# Substitutions in a nanobody against a bacterial DNA polymerase beta domain protein region

Target sequence: MQKQSFGSVTVFSLDRRRVEAALQALVETLQHREEVLAVVCFGSWARGEASVGSDIDVLVVLRDSDRPFLERIDRYRPETFPVDLDLFPYTLAEIHRGQPLARTALQTGTVLWARQPLSELLNDAP

Starting nanobody, numbered sequentially along the chain: QVQLVESGGGLVQAGGSLRLSCAVSGRTSDIHAVGWFRQAPGKEREFVATITWTFGATLYADSVKGRFTISRDTAKNMVFLQMNSLKIEDTALYYCAVSLTGGVLPLLIVEGYDYWGQGTQVTVSS

Structures and outcomes alike are computational: a prediction, not an assay, decided how each design ranked.

## Step 1: Arginine in place of Thr52

With arginine in place of Thr52 in CDR2, the nanobody ranked far worse than the starting design, which remained the incumbent. The threonine had only grazed the target's Val111, and the variant had no reliable pose. A long, charged side chain probably fitted poorly beside that nonpolar strand residue.

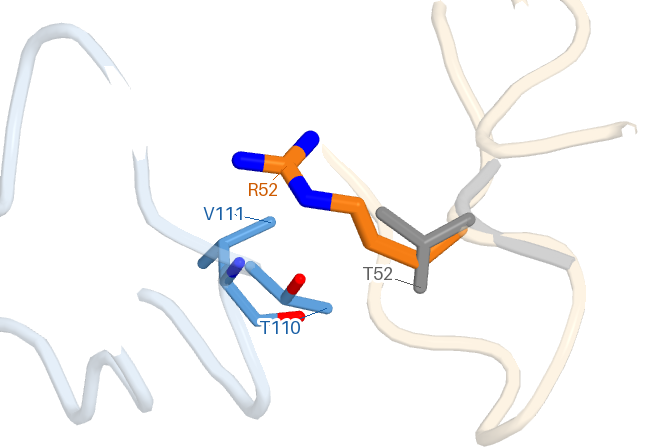
Arginine in place of Thr52, overlaid on the earlier pose near target Thr110 and Val111, with the old side chain gray, the new one orange and target residues blue. Dashes in these pictures mark polar contacts in a single prediction; a bond that most other predictions lack is treated as absent in the text.

## Step 2: Methionine in place of Leu59, glutamine in place of Gly102

Methionine in place of Leu59 (CDR2), with glutamine in place of Gly102 (CDR3), ranked far worse. Leu59 had packed against the target's helical Leu118, while Gly102 had brushed target residues Gln107 to Gly109. The variant could not be placed with confidence, and either the more flexible methionine or the added bulk of glutamine could have been responsible.

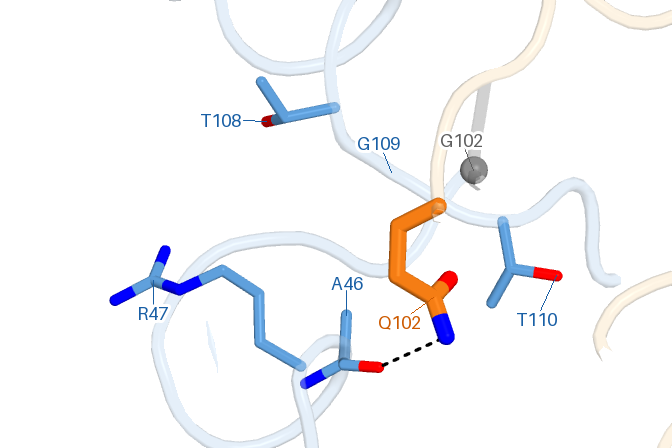
Glutamine in place of Gly102, near target Arg47, Thr108 and Gly109.

## Step 3: Tryptophan in place of Thr58, histidine in place of Leu59

The incumbent also held against tryptophan in place of Thr58 and histidine in place of Leu59, a CDR2 pair that ranked far worse. Thr58 had hydrogen-bonded through its backbone to the target's Gln116. Tryptophan may have displaced that backbone, or polar histidine may have suited target Leu118 poorly. No dependable pose emerged.

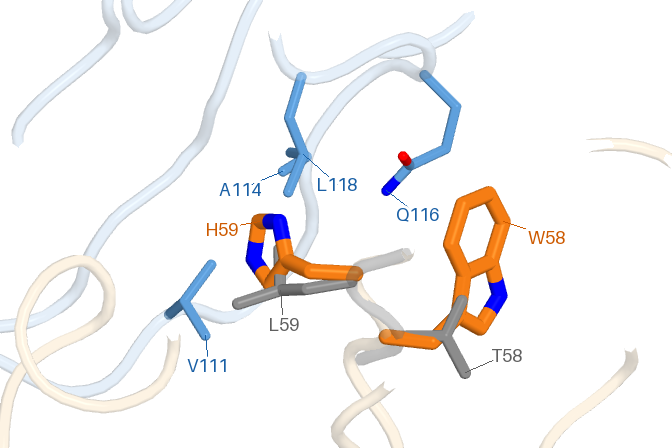
Tryptophan in place of Thr58 and histidine in place of Leu59, overlaid on the earlier pose near target Gln116 and Leu118.

## Step 4: Leucine in place of Phe55

Leucine in place of Phe55 in CDR2 ranked far worse. The ring had lain against the target's helical Glu20, Leu23 and Gln24 and its strand residue Leu112. Leucine is also hydrophobic, so the loss of a credible pose suggested that spanning helix and strand required the ring's broad, flat surface.

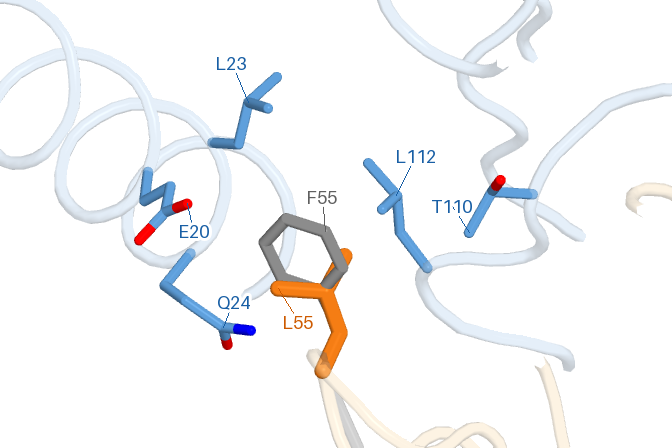
Leucine in place of Phe55, overlaid on the earlier pose near target Glu20, Leu23, Gln24 and Leu112.

## Step 5: Phenylalanine in place of Leu59

A far worse ranking followed phenylalanine in place of Leu59, this time a lone substitution. A leucine packed against target Leu118 gave way to a larger, rigid ring, and the binding mode became uncertain. Hydrophobicity alone was apparently insufficient here.

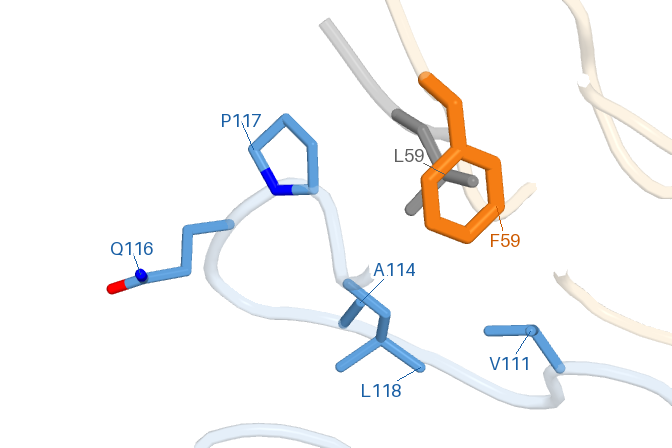
Phenylalanine in place of Leu59, near target Val111, Ala114 and Leu118.

## Step 6: Alanine in place of Gly103, arginine in place of Leu105

In CDR3, alanine in place of Gly103 and arginine in place of Leu105 together ranked far worse. Gly103 had made a backbone-to-backbone hydrogen bond with target Gly109, and Leu105 another with target Leu106, against which it also packed. Alanine restricts backbone angles and arginine adds charge to a nonpolar contact, so either might explain why no firm pose was found.

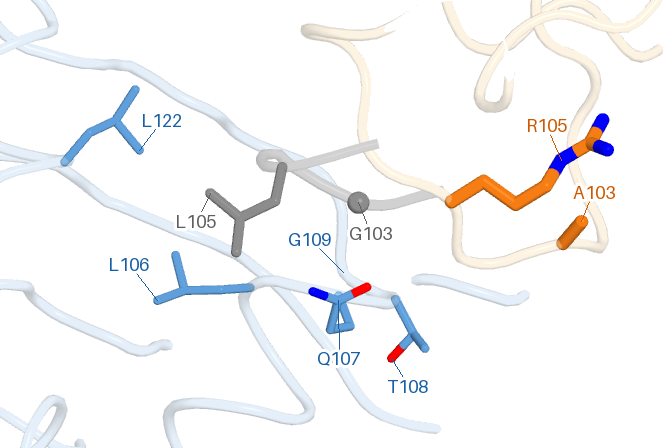
Alanine in place of Gly103 and arginine in place of Leu105, overlaid on the earlier pose near target Leu106, Gln107 and Gly109.

## Step 7: Isoleucine in place of Val104

Isoleucine in place of Val104 in CDR3 ranked far worse. The valine had nestled among the target's Val40, Leu106 and Val111, with a backbone hydrogen bond to Leu106. One extra carbon left the pose unresolved, suggesting a pocket sensitive to side-chain shape.

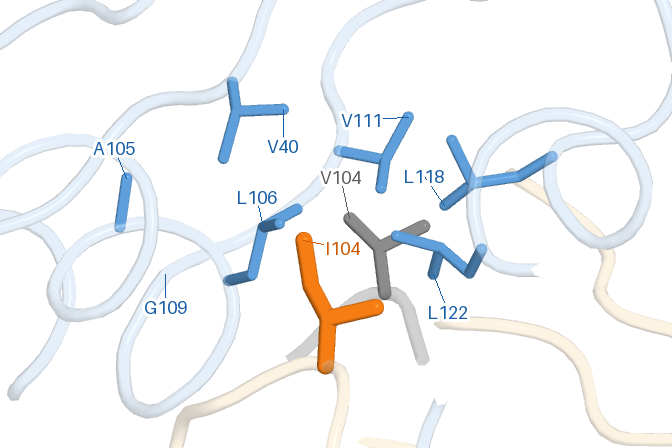
Isoleucine in place of Val104, near target Val40, Leu106 and Val111.

## Step 8: Threonine in place of Gly102, isoleucine in place of Leu105

Threonine in place of Gly102, combined with isoleucine in place of Leu105, ranked far worse and gave no trustworthy pose. Both new residues branch at the beta carbon, close to the main chain. Either may have strained the stretch of CDR3 that had hydrogen-bonded to target Leu106 and Gly109.

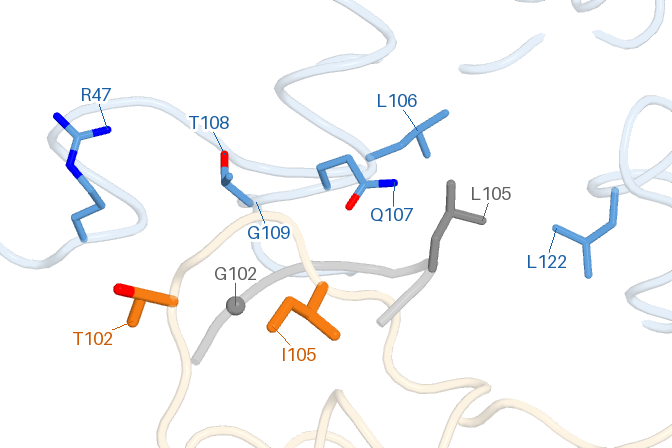
Threonine in place of Gly102 and isoleucine in place of Leu105, overlaid on the earlier pose near target Leu106 to Gly109.

## Step 9: Proline in place of Val110

Proline in place of the nanobody's Val110 ranked better and became the incumbent. Neither residue at this CDR3 position touched the target consistently, so contacts did not explain the gain. Proline limits backbone rotation and may have steadied the loop.

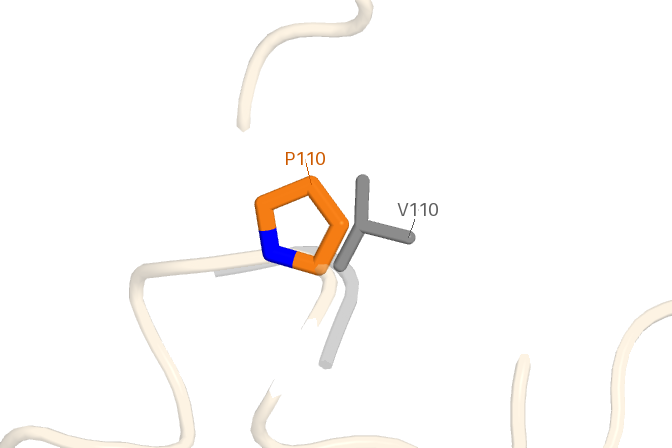
Proline in place of nanobody Val110, with no target residue close enough to draw.

## Step 10: Asparagine in place of His32, leucine in place of Val104

Added to the Pro110 design, asparagine in place of His32 (CDR1) and leucine in place of Val104 ranked better, and both were carried forward. His32 had rested on target Thr110, whereas asparagine made no lasting contact. Leu104 kept the backbone bond to target Leu106 and the packing on Val111, but exchanged packing on Val40 and Leu106 for Leu121.

Elsewhere, Gly103 switched its backbone partner from target Gly109 to Gln107. Relative to the previous incumbent, Phe55 gained contact with target Gln24, and the nanobody's Leu108 with target Leu118. Leucine branches farther from the backbone than isoleucine and may have fitted the pocket more easily, but neither substitution was tested alone, so the credit could not be assigned.

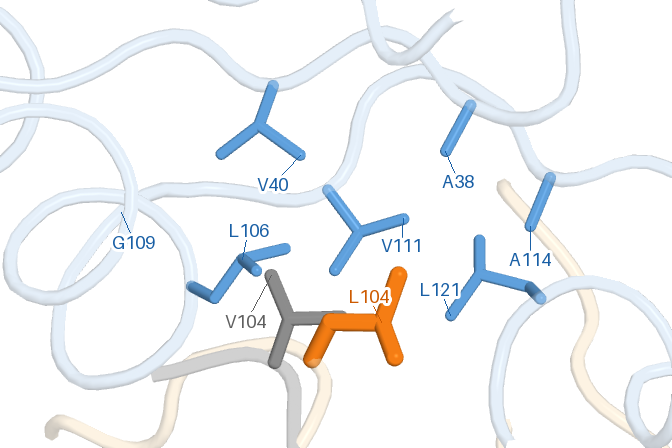
Leucine in place of Val104, near target Val40, Leu106, Val111 and Leu121.

## Step 11: Phenylalanine in place of Ala57, valine in place of Leu105

Against the new incumbent, phenylalanine in place of Ala57 (CDR2) with valine in place of Leu105 ranked far worse. Ala57 had sat against the target strand at Val111 and Leu112, and Leu105 against target Leu106 and Gln107. Crowding at the first site or shorter reach at the second could explain the lack of a convincing pose.

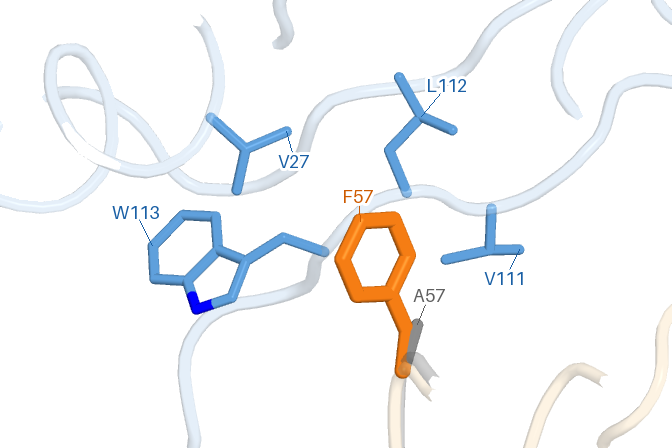
Phenylalanine in place of Ala57, overlaid on the earlier pose near target Val111, Leu112 and Trp113.

## Step 12: Aspartate in place of Leu59

Aspartate in place of Leu59 ranked far worse, with no reliable placement. Setting a carboxylate against target Leu118 would probably strip it of water without supplying a polar partner. Together with step 5, this suggested that the site needed both leucine's shape and its nonpolar character.

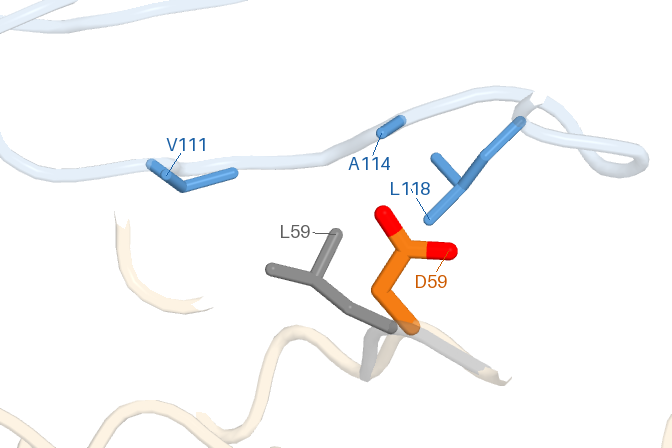
Aspartate in place of Leu59, overlaid on the earlier pose near target Val111, Ala114 and Leu118.

## Step 13: Leucine in place of Thr54

The design with leucine in place of Thr54 in CDR2 ranked far worse. Threonine had only skimmed target Glu20, whereas leucine packed against it. The added contact did not account for the drop, although covering a charged residue with a nonpolar one may have been costly.

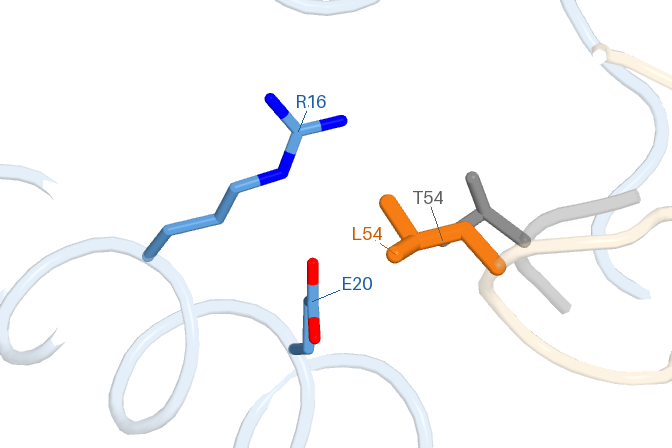
Leucine in place of Thr54, near target Arg16 and Glu20.

## Step 14: Threonine in place of Pro106

Threonine in place of the nanobody's Pro106 ranked far worse. This CDR3 proline had leaned on target Gln107, and without it the pose was uncertain. Its ring may also have held the neighboring residues in position for their backbone hydrogen bonds.

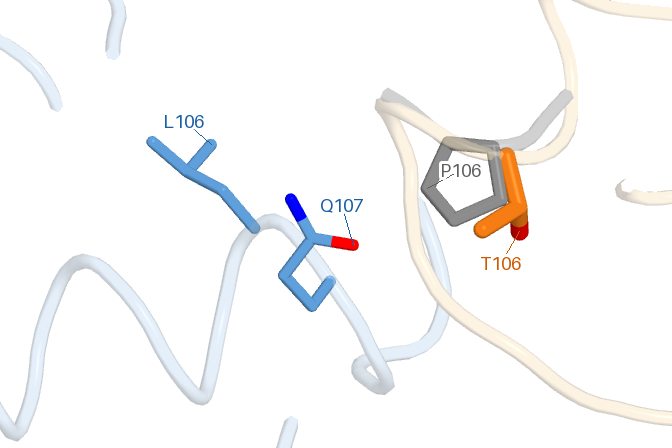
Threonine in place of nanobody Pro106, overlaid on the earlier pose near target Leu106 and Gln107.

## Step 15: Histidine in place of Thr52, alanine in place of Phe55

Histidine in place of Thr52, paired with alanine in place of Phe55, ranked far worse and yielded no settled pose. Alanine removed a ring that by now also reached target Thr110, while histidine added bulk near target Val111. Both positions had been sensitive to lone substitutions, so either could have contributed.

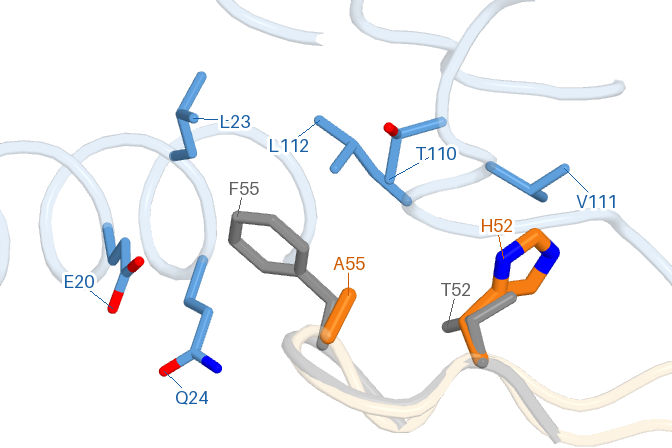
Histidine in place of Thr52 and alanine in place of Phe55, overlaid on the earlier pose near target Leu23, Val111 and Leu112.

## The resulting design

The best design overall came from step 10 and carried Asn32, Leu104 and Pro110. It ranked far better than the start, and its interface was predicted with moderate confidence.

Final sequence: QVQLVESGGGLVQAGGSLRLSCAVSGRTSDINAVGWFRQAPGKEREFVATITWTFGATLYADSVKGRFTISRDTAKNMVFLQMNSLKIEDTALYYCAVSLTGGLLPLLIPEGYDYWGQGTQVTVSS

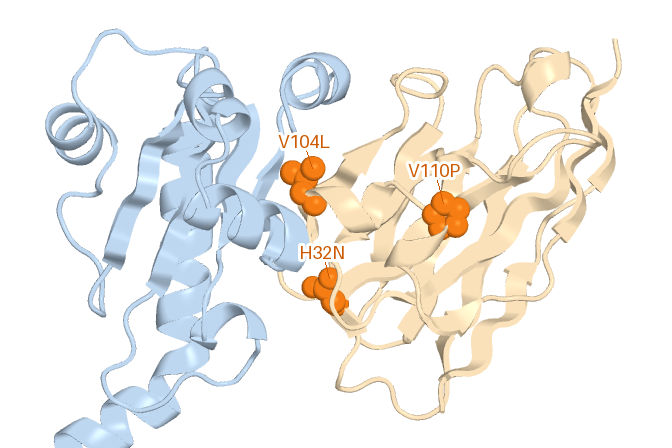
The whole final complex, with the target pale blue, the nanobody pale orange and side chains that differ from the start as orange spheres.

## What this target wants from a binder

In CDR2, the predictions favor an aromatic ring at position 55, bridging the target's Leu23 helix and Leu112 strand, and leucine at 59 against target Leu118. Small Ala57 lay against the strand, though it was never varied alone. The framework's Tyr60 and Lys65 met target Gln116, and its Asp62 hydrogen-bonded to target Ser119, but these were untested.

In CDR3, the predictions favor keeping the backbone of residues 103 to 105 hydrogen-bonded to target Leu106 and Gln107. The best design surrounded these bonds with nonpolar packing from leucines at 104, 105 and 108, with Leu104 tested only alongside Asn32. Proline was favored at 106 and, away from the contact surface, at 110.

The predictions argue against bulk at nanobody position 52, and against leucine at 54 or 55, a ring or negative charge at 59, and isoleucine at 104. Replacing Gly102, Gly103 or Leu105 also ranked far worse, though only ever in paired substitutions. Even conservative changes could undo the predicted fit, which suggests that side-chain shape matters here as much as hydrophobicity.